# Substitutions in a minibinder against COP9 signalosome subunit 7

A phenylalanine on a target helix sits amid side chains from all three helices of the starting design, a 65-residue minibinder. The target is COP9 signalosome complex subunit 7 from Schizosaccharomyces pombe.

Target sequence: MEEKISQAIDDPNVFCFQELWIECQEVQKSQPIDSAVLRTLEIFCRGDIRDASSEWNELRFKKLRLLTLIDLANRHVGSSVSFETILVHLQLDRLPPSDPTFTVEYYIMQAMMNQILVGKINAKTQTLHVSWALERFLDSKRIDEMKYSLDRFIERCSNILFQLDAGTPSVSKSFKRASRMSSSDGIDYMVFDKRPRPDDTDFDL

Starting binder: SKSKYKKKTRRVVKKMAKDAKKALEVLESGKYEQKPYIPAYKAINLAEQAKTEEEILDAVDDYEN

Predicted structure:
């Protein structure tokens, strides 16, 4: 178990530790695990750079700063965060600025290259616009919510595809070209059918 | 025009559904680690934001960008 924990923490491609933490808690019932190893895993699972140990190698500091960045980014999805805020949050403000690995830009680029952050840098305003960041703190409730949303979405996609194949005008035409000025309380139910109509409507395509 | 729009819409909505099914499989497996979900995350975001078929259709042009 302890070797598995160290391999995951030191693997540059691993950023999620929830499954390993759960497994570790189960194994701990039958065999002791070194408390320093458990603390390190806890930090990488739910901690941030403020919890770092001075004895760690630079790769562990780098990963924990990346995890700290995506925590911050998740508070700003759909908006922007300043480089100054990121600099302080990642504890880069007291490191030598001559080293390119101690810059905000380095960590943003590293996060994007690792596919744990999607966003855009605005160099003029020195800001990061966040479109998405990896969720570290997935619990069963959040996962169930995501599953439900995905199931409903797949059903909606299936309905659209069925209506496109049937040539129903209400899906392929009326939703996008209907006046947005129509009744605010009622979408016209003649235009928004819950079931596709099998009538031939090729003239609408 | 209409034929090209319908063809593009079908292709993108099929991709949306495929990405959503892939995300659902990962969530059901319990294996969340080490998989960057960038294509699946677009589908997850859209699934949570687009509550109607019209909202999905409005997202077709942007989904591939």
């Amino acid at each position: 178990m302890e070797e598995k924990i160290s391999q995951a923490i030191d693997d540059p491609n691993v950023f999620c530790f929830q499954e390993l933490w759960i497994e570790c808690q189960e194994v701990q019932k039958s065999q002791p695990i070194d408390s320093a190893v458990l603390r390190t895993l806890e930090i990488f699972c739910r901690g941030d750079i403020r919890d770092a140990s001075s004895e760690w190698n630079e790769l562990r500091f780098k990963k924990l700063r990346l995890l700290t960045l995506i925590d911050l980014a998740n508070r700003h999805v759909g908006s922007s965060v300043s480089f100054e805020t990121i600099l302080v949050h990642l504890q880069l403000d007291r490191l030598p600025p001559s080293d390119p690995t101690f810059t905000v830009e380095y960590y943003i680029m590293q996060a994007m290259m690792n596919q744990i952050l999607v966003g855009k840098i605005n160099a003029k305003t020195q800001t990061l616009h966040v479109s998405w960041a990896l969720e570290r703190f997935l619990d069963s409730k959040r996962i169930d919510e995501m599953k439900y949303s995905l199931d409903r979405f797949i059903e909606r996609c299936s309905n659209i595809l069925f209506q496109l194949d049937a040539g129903t005008p209400s899906v392929s035409k009326s939703f996008k070209r209907a006046s947005r000025m129509s009744s605010s309380d009622g979408i016209d139910y003649m235009v928004f059918d819950k079931r596709p109509r099998p009538d031939d409507t090729d003239f609408d395509l | 025009s209409k034929s090209k729009y319908k063809k593009k819409t079908r292709r993108v909505v099929k991709k949306m559904a495929k990405d959503a099914k892939k995300a659902l499989e990962v969530l059901e497996s319990g294996k969340y680690e080490q998989k960057p979900y960038i294509p699946a995350y677009k589908a997850i975001n859209l699934a949570e934001q687009a509550k109607t078929e019209e909202e999905i259709l409005d997202a077709v042009d942007d989904y591939e960008n």

All structures and binding effects here are computed predictions, not laboratory measurements. Each mutant carries substitutions in the binder and is compared with the incumbent, the best design so far.

## 1. Asn45 to Gln

Asn45 to Gln is a predicted wash. On binder helix 2, Asn45 only grazes target Ser131 and Trp132. The longer Gln hydrogen-bonds to the Ser131 backbone and rests against Trp132, but the pose shifts and binder Thr9 leaves target Leu164, so gains and losses may cancel. The starting design remains the incumbent.

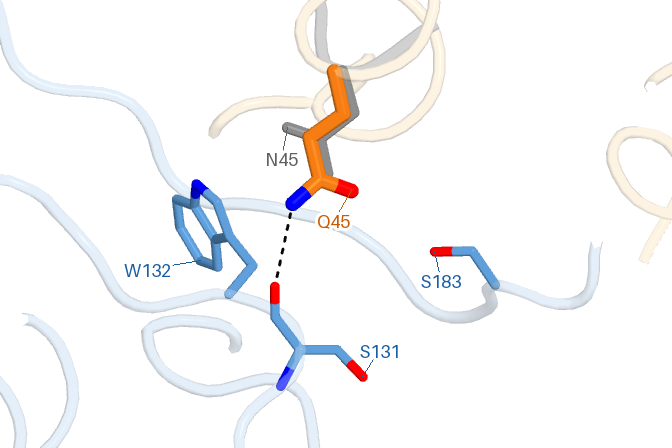
Asn45 to Gln beside target Ser131, Trp132 and Ser183, with the old side chain gray, the new one orange and target residues blue. In every panel, a dashed line is a polar contact in that particular model; the text goes by what most predictions agree on, which may be fewer bonds.

## 2. Val13 to Thr, Glu53 to Asp

The Val13 to Thr and Glu53 to Asp substitutions enhance predicted affinity. On helix 1, Thr13 keeps valine's contacts with target Cys157, Ile160 and Leu161. On helix 3, the shorter Asp53 retains target Ile160 but gives up Arg156 and a hydrogen bond to Asn159. The benefit may come from the shifted pose, which brings binder Gln34 to target Leu134 and Glu135. Neither substitution can be credited alone, and both carry forward.

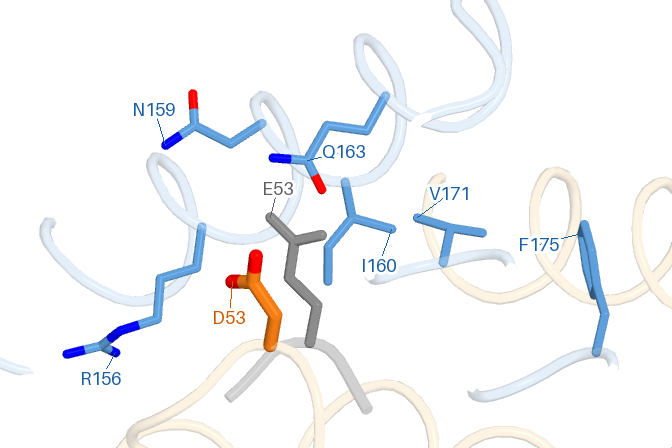
Glu53 to Asp near target Arg156, Asn159 and Ile160.

## 3. Thr13 to Val, Ile44 to Thr, Asn45 to Gln

The mutant with Thr13 to Val, Ile44 to Thr and Asn45 to Gln is predicted to bind about as strongly as the incumbent. Binder positions 13 and 45 keep their partners. The smaller, polar Thr44 on helix 2 scarcely reaches target Met146 and Leu150, which isoleucine leans against, yet the combination shows no net cost. The incumbent stays.

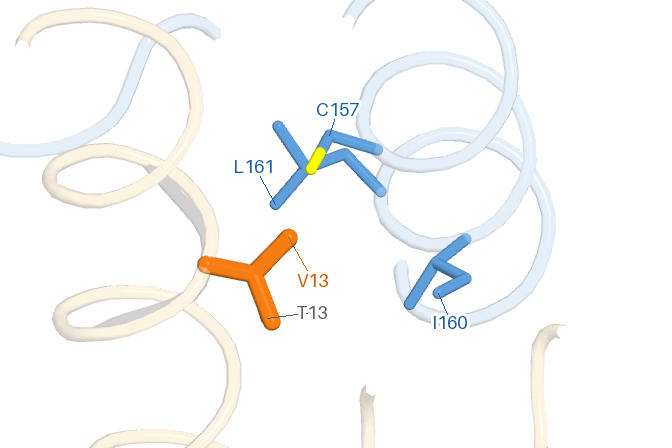
Thr13 to Val at target Cys157, Ile160 and Leu161, with the old binder overlaid on the new pose.

## 4. Arg10 to Ile, Glu48 to Tyr, Asp58 to Tyr

Arg10 to Ile, Glu48 to Tyr and Asp58 to Tyr: a far worse binder in the prediction. Ile10 on helix 1 loses arginine's salt bridge to target Asp165 and its contact with Leu161. Tyr48 on helix 2 hydrogen-bonds to target Arg142 but cannot pair with its charge, and Tyr58 on helix 3 finds no stable partner. Losing the salt bridges plausibly unseats the binder, though no substitution is isolated. All are discarded.

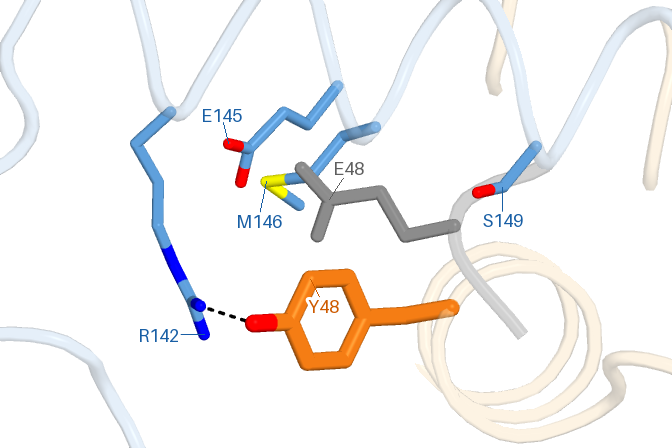
Glu48 to Tyr among target Arg142, Glu145, Met146 and Ser149.

## 5. Glu28 to Lys

Glu28 to Lys is a probable impairment of modelled binding. Glu28, late in helix 1, lies against target Lys147, whereas Lys28 hardly meets it. Repulsion between the lysines is a reasonable explanation, and the incumbent keeps Glu28.

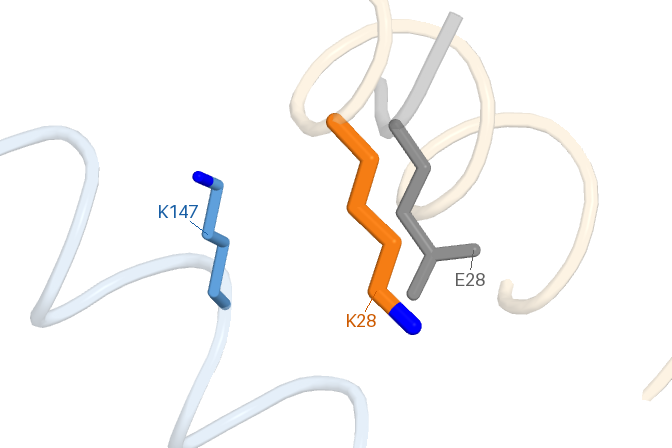
Glu28 to Lys opposite target Lys147.

## 6. Pro39 to Ala, Tyr41 to Ser, Asn45 to Gln

Together, Pro39 to Ala, Tyr41 to Ser and Asn45 to Gln raise computed affinity. All lie on helix 2. Ser41 still touches target Trp132, and Gln45 now joins it while keeping the hydrogen bond to the target Ser131 backbone. Position 39 has no steady contact either way, though alanine may suit the helix better. As the pose shifts, binder Gln34 hydrogen-bonds to the backbone of target Asn13 and Phe15. Gln45 alone is neutral in mutant 1, so the gain probably needs at least one of its companions. All three carry forward.

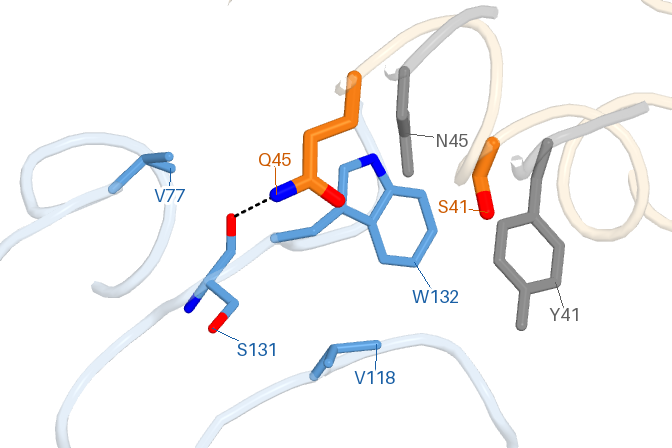
Tyr41 to Ser and Asn45 to Gln near target Val118, Ser131 and Trp132.

## 7. Tyr5 to Met, Leu57 to Asn

With Tyr5 to Met and Leu57 to Asn, expected binding roughly matches the incumbent's. Met5 on helix 1 loses tyrosine's contact with target Phe175, and Asn57 on helix 3 only brushes target Ile160, where leucine packs. New contacts, such as binder Lys14 with target Asp204, may compensate. Neither substitution is kept.

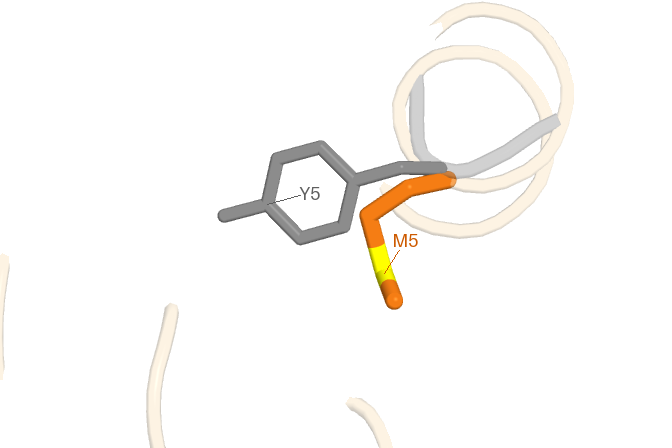
Tyr5 to Met, with the old binder overlaid on the new pose and no target residue near enough to draw.

## 8. Thr13 to Asp

Thr13 to Asp: a better binder, as modelled. Asp13 stays against target Cys157 and Ile160 but lets go of Leu161. These local contacts do not explain why a charge helps beside so nonpolar a patch. The shifted pose may, since binder Glu28 gains a salt bridge with target Lys147 and binder Asp19 reaches target Pro198. This mutant becomes the incumbent.

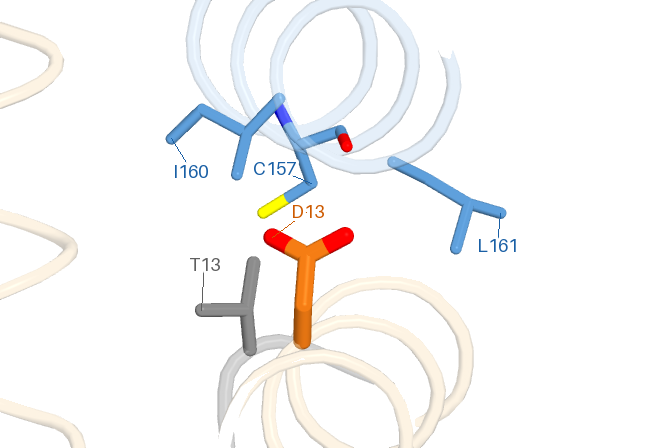
Thr13 to Asp beside target Cys157, Ile160 and Leu161.

## 9. Leu27 to Tyr, Lys51 to Glu, Glu54 to Asn

Leu27 to Tyr, Lys51 to Glu and Glu54 to Asn bring a large predicted impairment. On helix 1, Tyr27 trades leucine's place at target Met146 and Lys147 for Gln18, Leu138 and Ile143. Loop residue Glu51 keeps its backbone hydrogen bond to target Arg156, and Asn54 on helix 3 newly reaches target Ser174 and Phe175. Meanwhile, helix 1 loses contacts with target Cys157, Ile160 and Leu161. The bulky tyrosine may displace it, but the cause is not isolated. The incumbent stands.

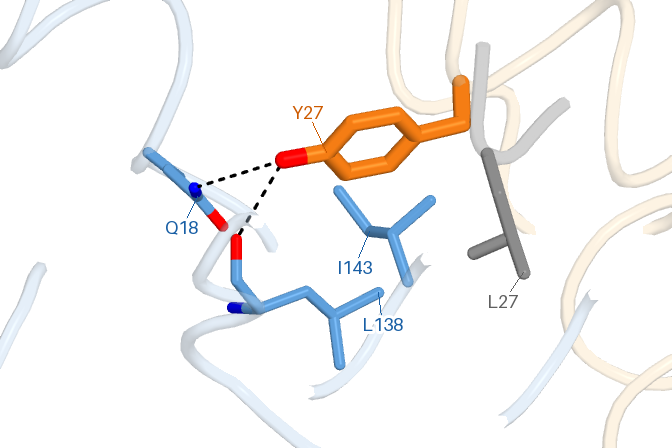
Leu27 to Tyr near target Gln18, Leu138 and Ile143, with the old binder overlaid on the new pose.

## 10. Ala20 to Pro, Ile44 to Val

The Ala20 to Pro and Ile44 to Val substitutions sharply reduce predicted affinity. Pro20 still meets target Phe153 and Ile154, and Val44 still meets target Met146 and Leu150. Proline, however, lacks the backbone amide hydrogen a helix relies on and may distort helix 1. That would fit binder Arg10 losing its salt bridge to target Asp165. Both substitutions are dropped.

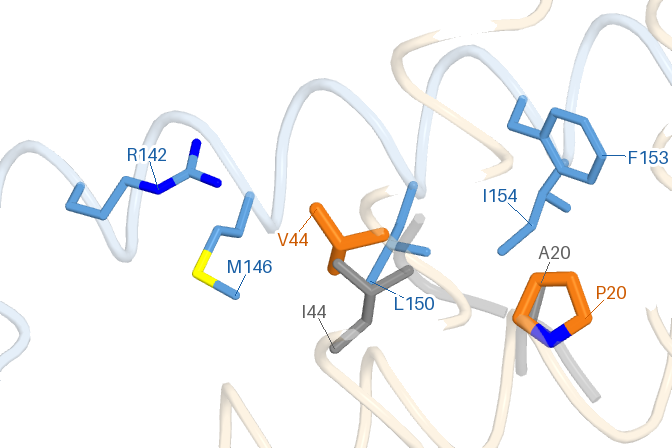
Ala20 to Pro and Ile44 to Val against target Met146, Leu150, Phe153 and Ile154.

## 11. Ala39 to Val, Lys42 to Arg

The mutant with Ala39 to Val and Lys42 to Arg is computed to bind about as well as the incumbent. On helix 2, Val39 settles against target Pro196 and Pro198, which alanine only skims. Arg42 adds a salt bridge to target Asp193, but sits near the positive charges of both Arg195 and Arg197, which may offset the gain. The incumbent is unchanged.

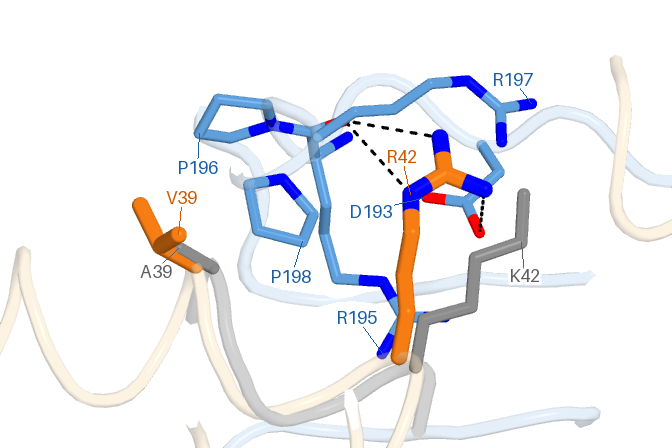
Lys42 to Arg and Ala39 to Val along target Asp193, Arg195, Pro196, Arg197 and Pro198.

## 12. Asp13 to Leu

Asp13 to Leu: a weaker binder by prediction. Leu13 keeps target Ile160 and swaps Cys157 for Leu161, seemingly a natural hydrophobic match. Yet binder Ala17 loses target Cys157, and binder Glu28 loses its salt bridge to target Lys147. Position 13 may matter more through contacts along helix 1 than through its own. Asp13 stays.

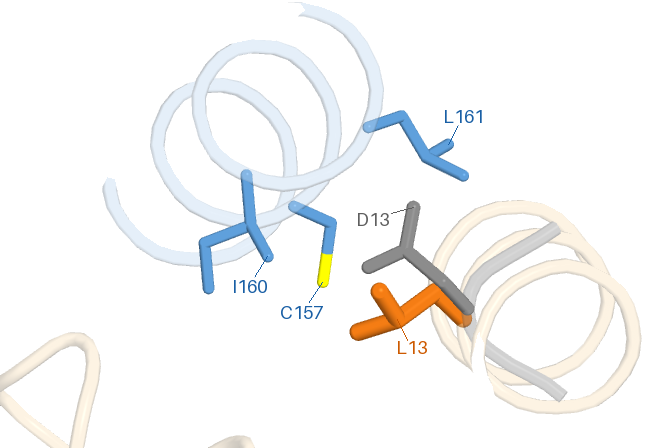
Asp13 to Leu at target Cys157, Ile160 and Leu161.

## 13. Met16 to Leu, Lys51 to Pro

Met16 to Leu with Lys51 to Pro impairs modelled binding. Leu16 on helix 1 preserves the contact with target Phe153. Pro51 also reaches that ring but forfeits the backbone hydrogen bond to target Arg156, perhaps by reshaping the loop. In the shifted pose, binder Arg10 parts from target Asp165. Either substitution could be responsible, and neither is retained.

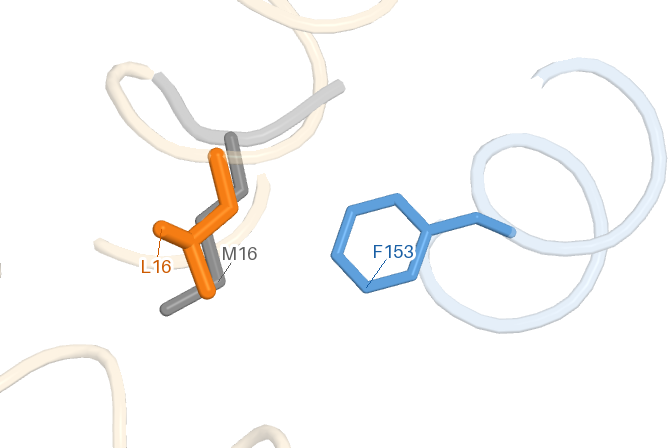
Met16 to Leu at target Phe153, with the old binder overlaid on the new pose.

## 14. Gln34 to Tyr

The Gln34 to Tyr substitution greatly lowers expected affinity. Early in helix 2, Gln34 hydrogen-bonds to the backbone of target Asn13, Phe15 and Cys16. Tyrosine still lies against this loop but bonds only to Asn13, and binder Lys31 and Tyr32 lose their contacts with target Glu19. Glutamine's amide, with separate donor and acceptor groups, likely fits exposed backbone as a phenol cannot. Gln34 stays.

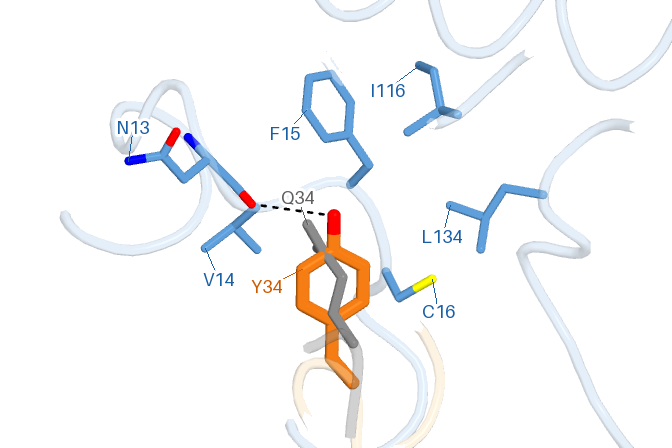
Gln34 to Tyr beside target Asn13, Val14, Phe15 and Cys16.

## The resulting design and what the target favors

The best design is mutant 8, predicted to bind far better than the start, with a confidently modelled interface. It carries Val13 to Asp, Pro39 to Ala, Tyr41 to Ser, Asn45 to Gln and Glu53 to Asp.

Final binder: SKSKYKKKTRRVDKKMAKDAKKALEVLESGKYEQKPYIAASKAIQLAEQAKTDEEILDAVDDYEN

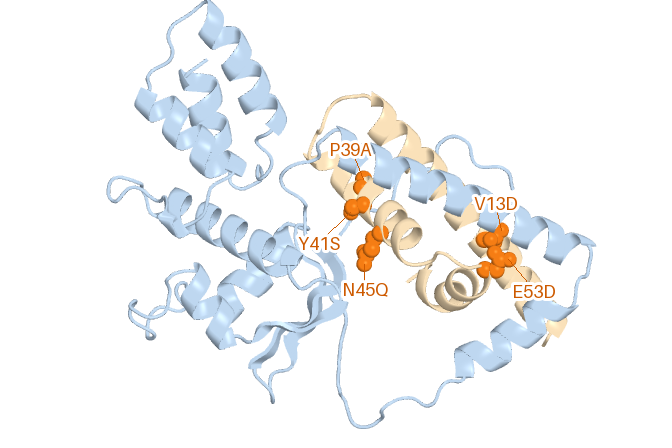
The final complex, with the target pale blue, the binder pale orange and side chains that differ from the start as orange spheres.

The predictions favor a nonpolar binder face (Met16, Ala20, Leu24, Leu27, Ile44, Ala47 and Ile56) along the target helix bearing Met146, Leu150, Phe153 and Ile160. Complementary charges border it, with binder Arg10, Glu28 and Glu48 pairing with target Asp165, Lys147 and Arg142 respectively. Single substitutions support Gln over Tyr at binder position 34, and Asp over Thr or Leu at 13. Binder Ala39, Ser41 and Gln45 are favored as a group, the latter two meeting target Trp132.

The predictions probably disfavor a positive charge facing target Lys147. On evidence from combined substitutions, they also argue against removing the bordering salt bridges, placing a bulky aromatic at binder position 27, or putting proline at 20 or 51.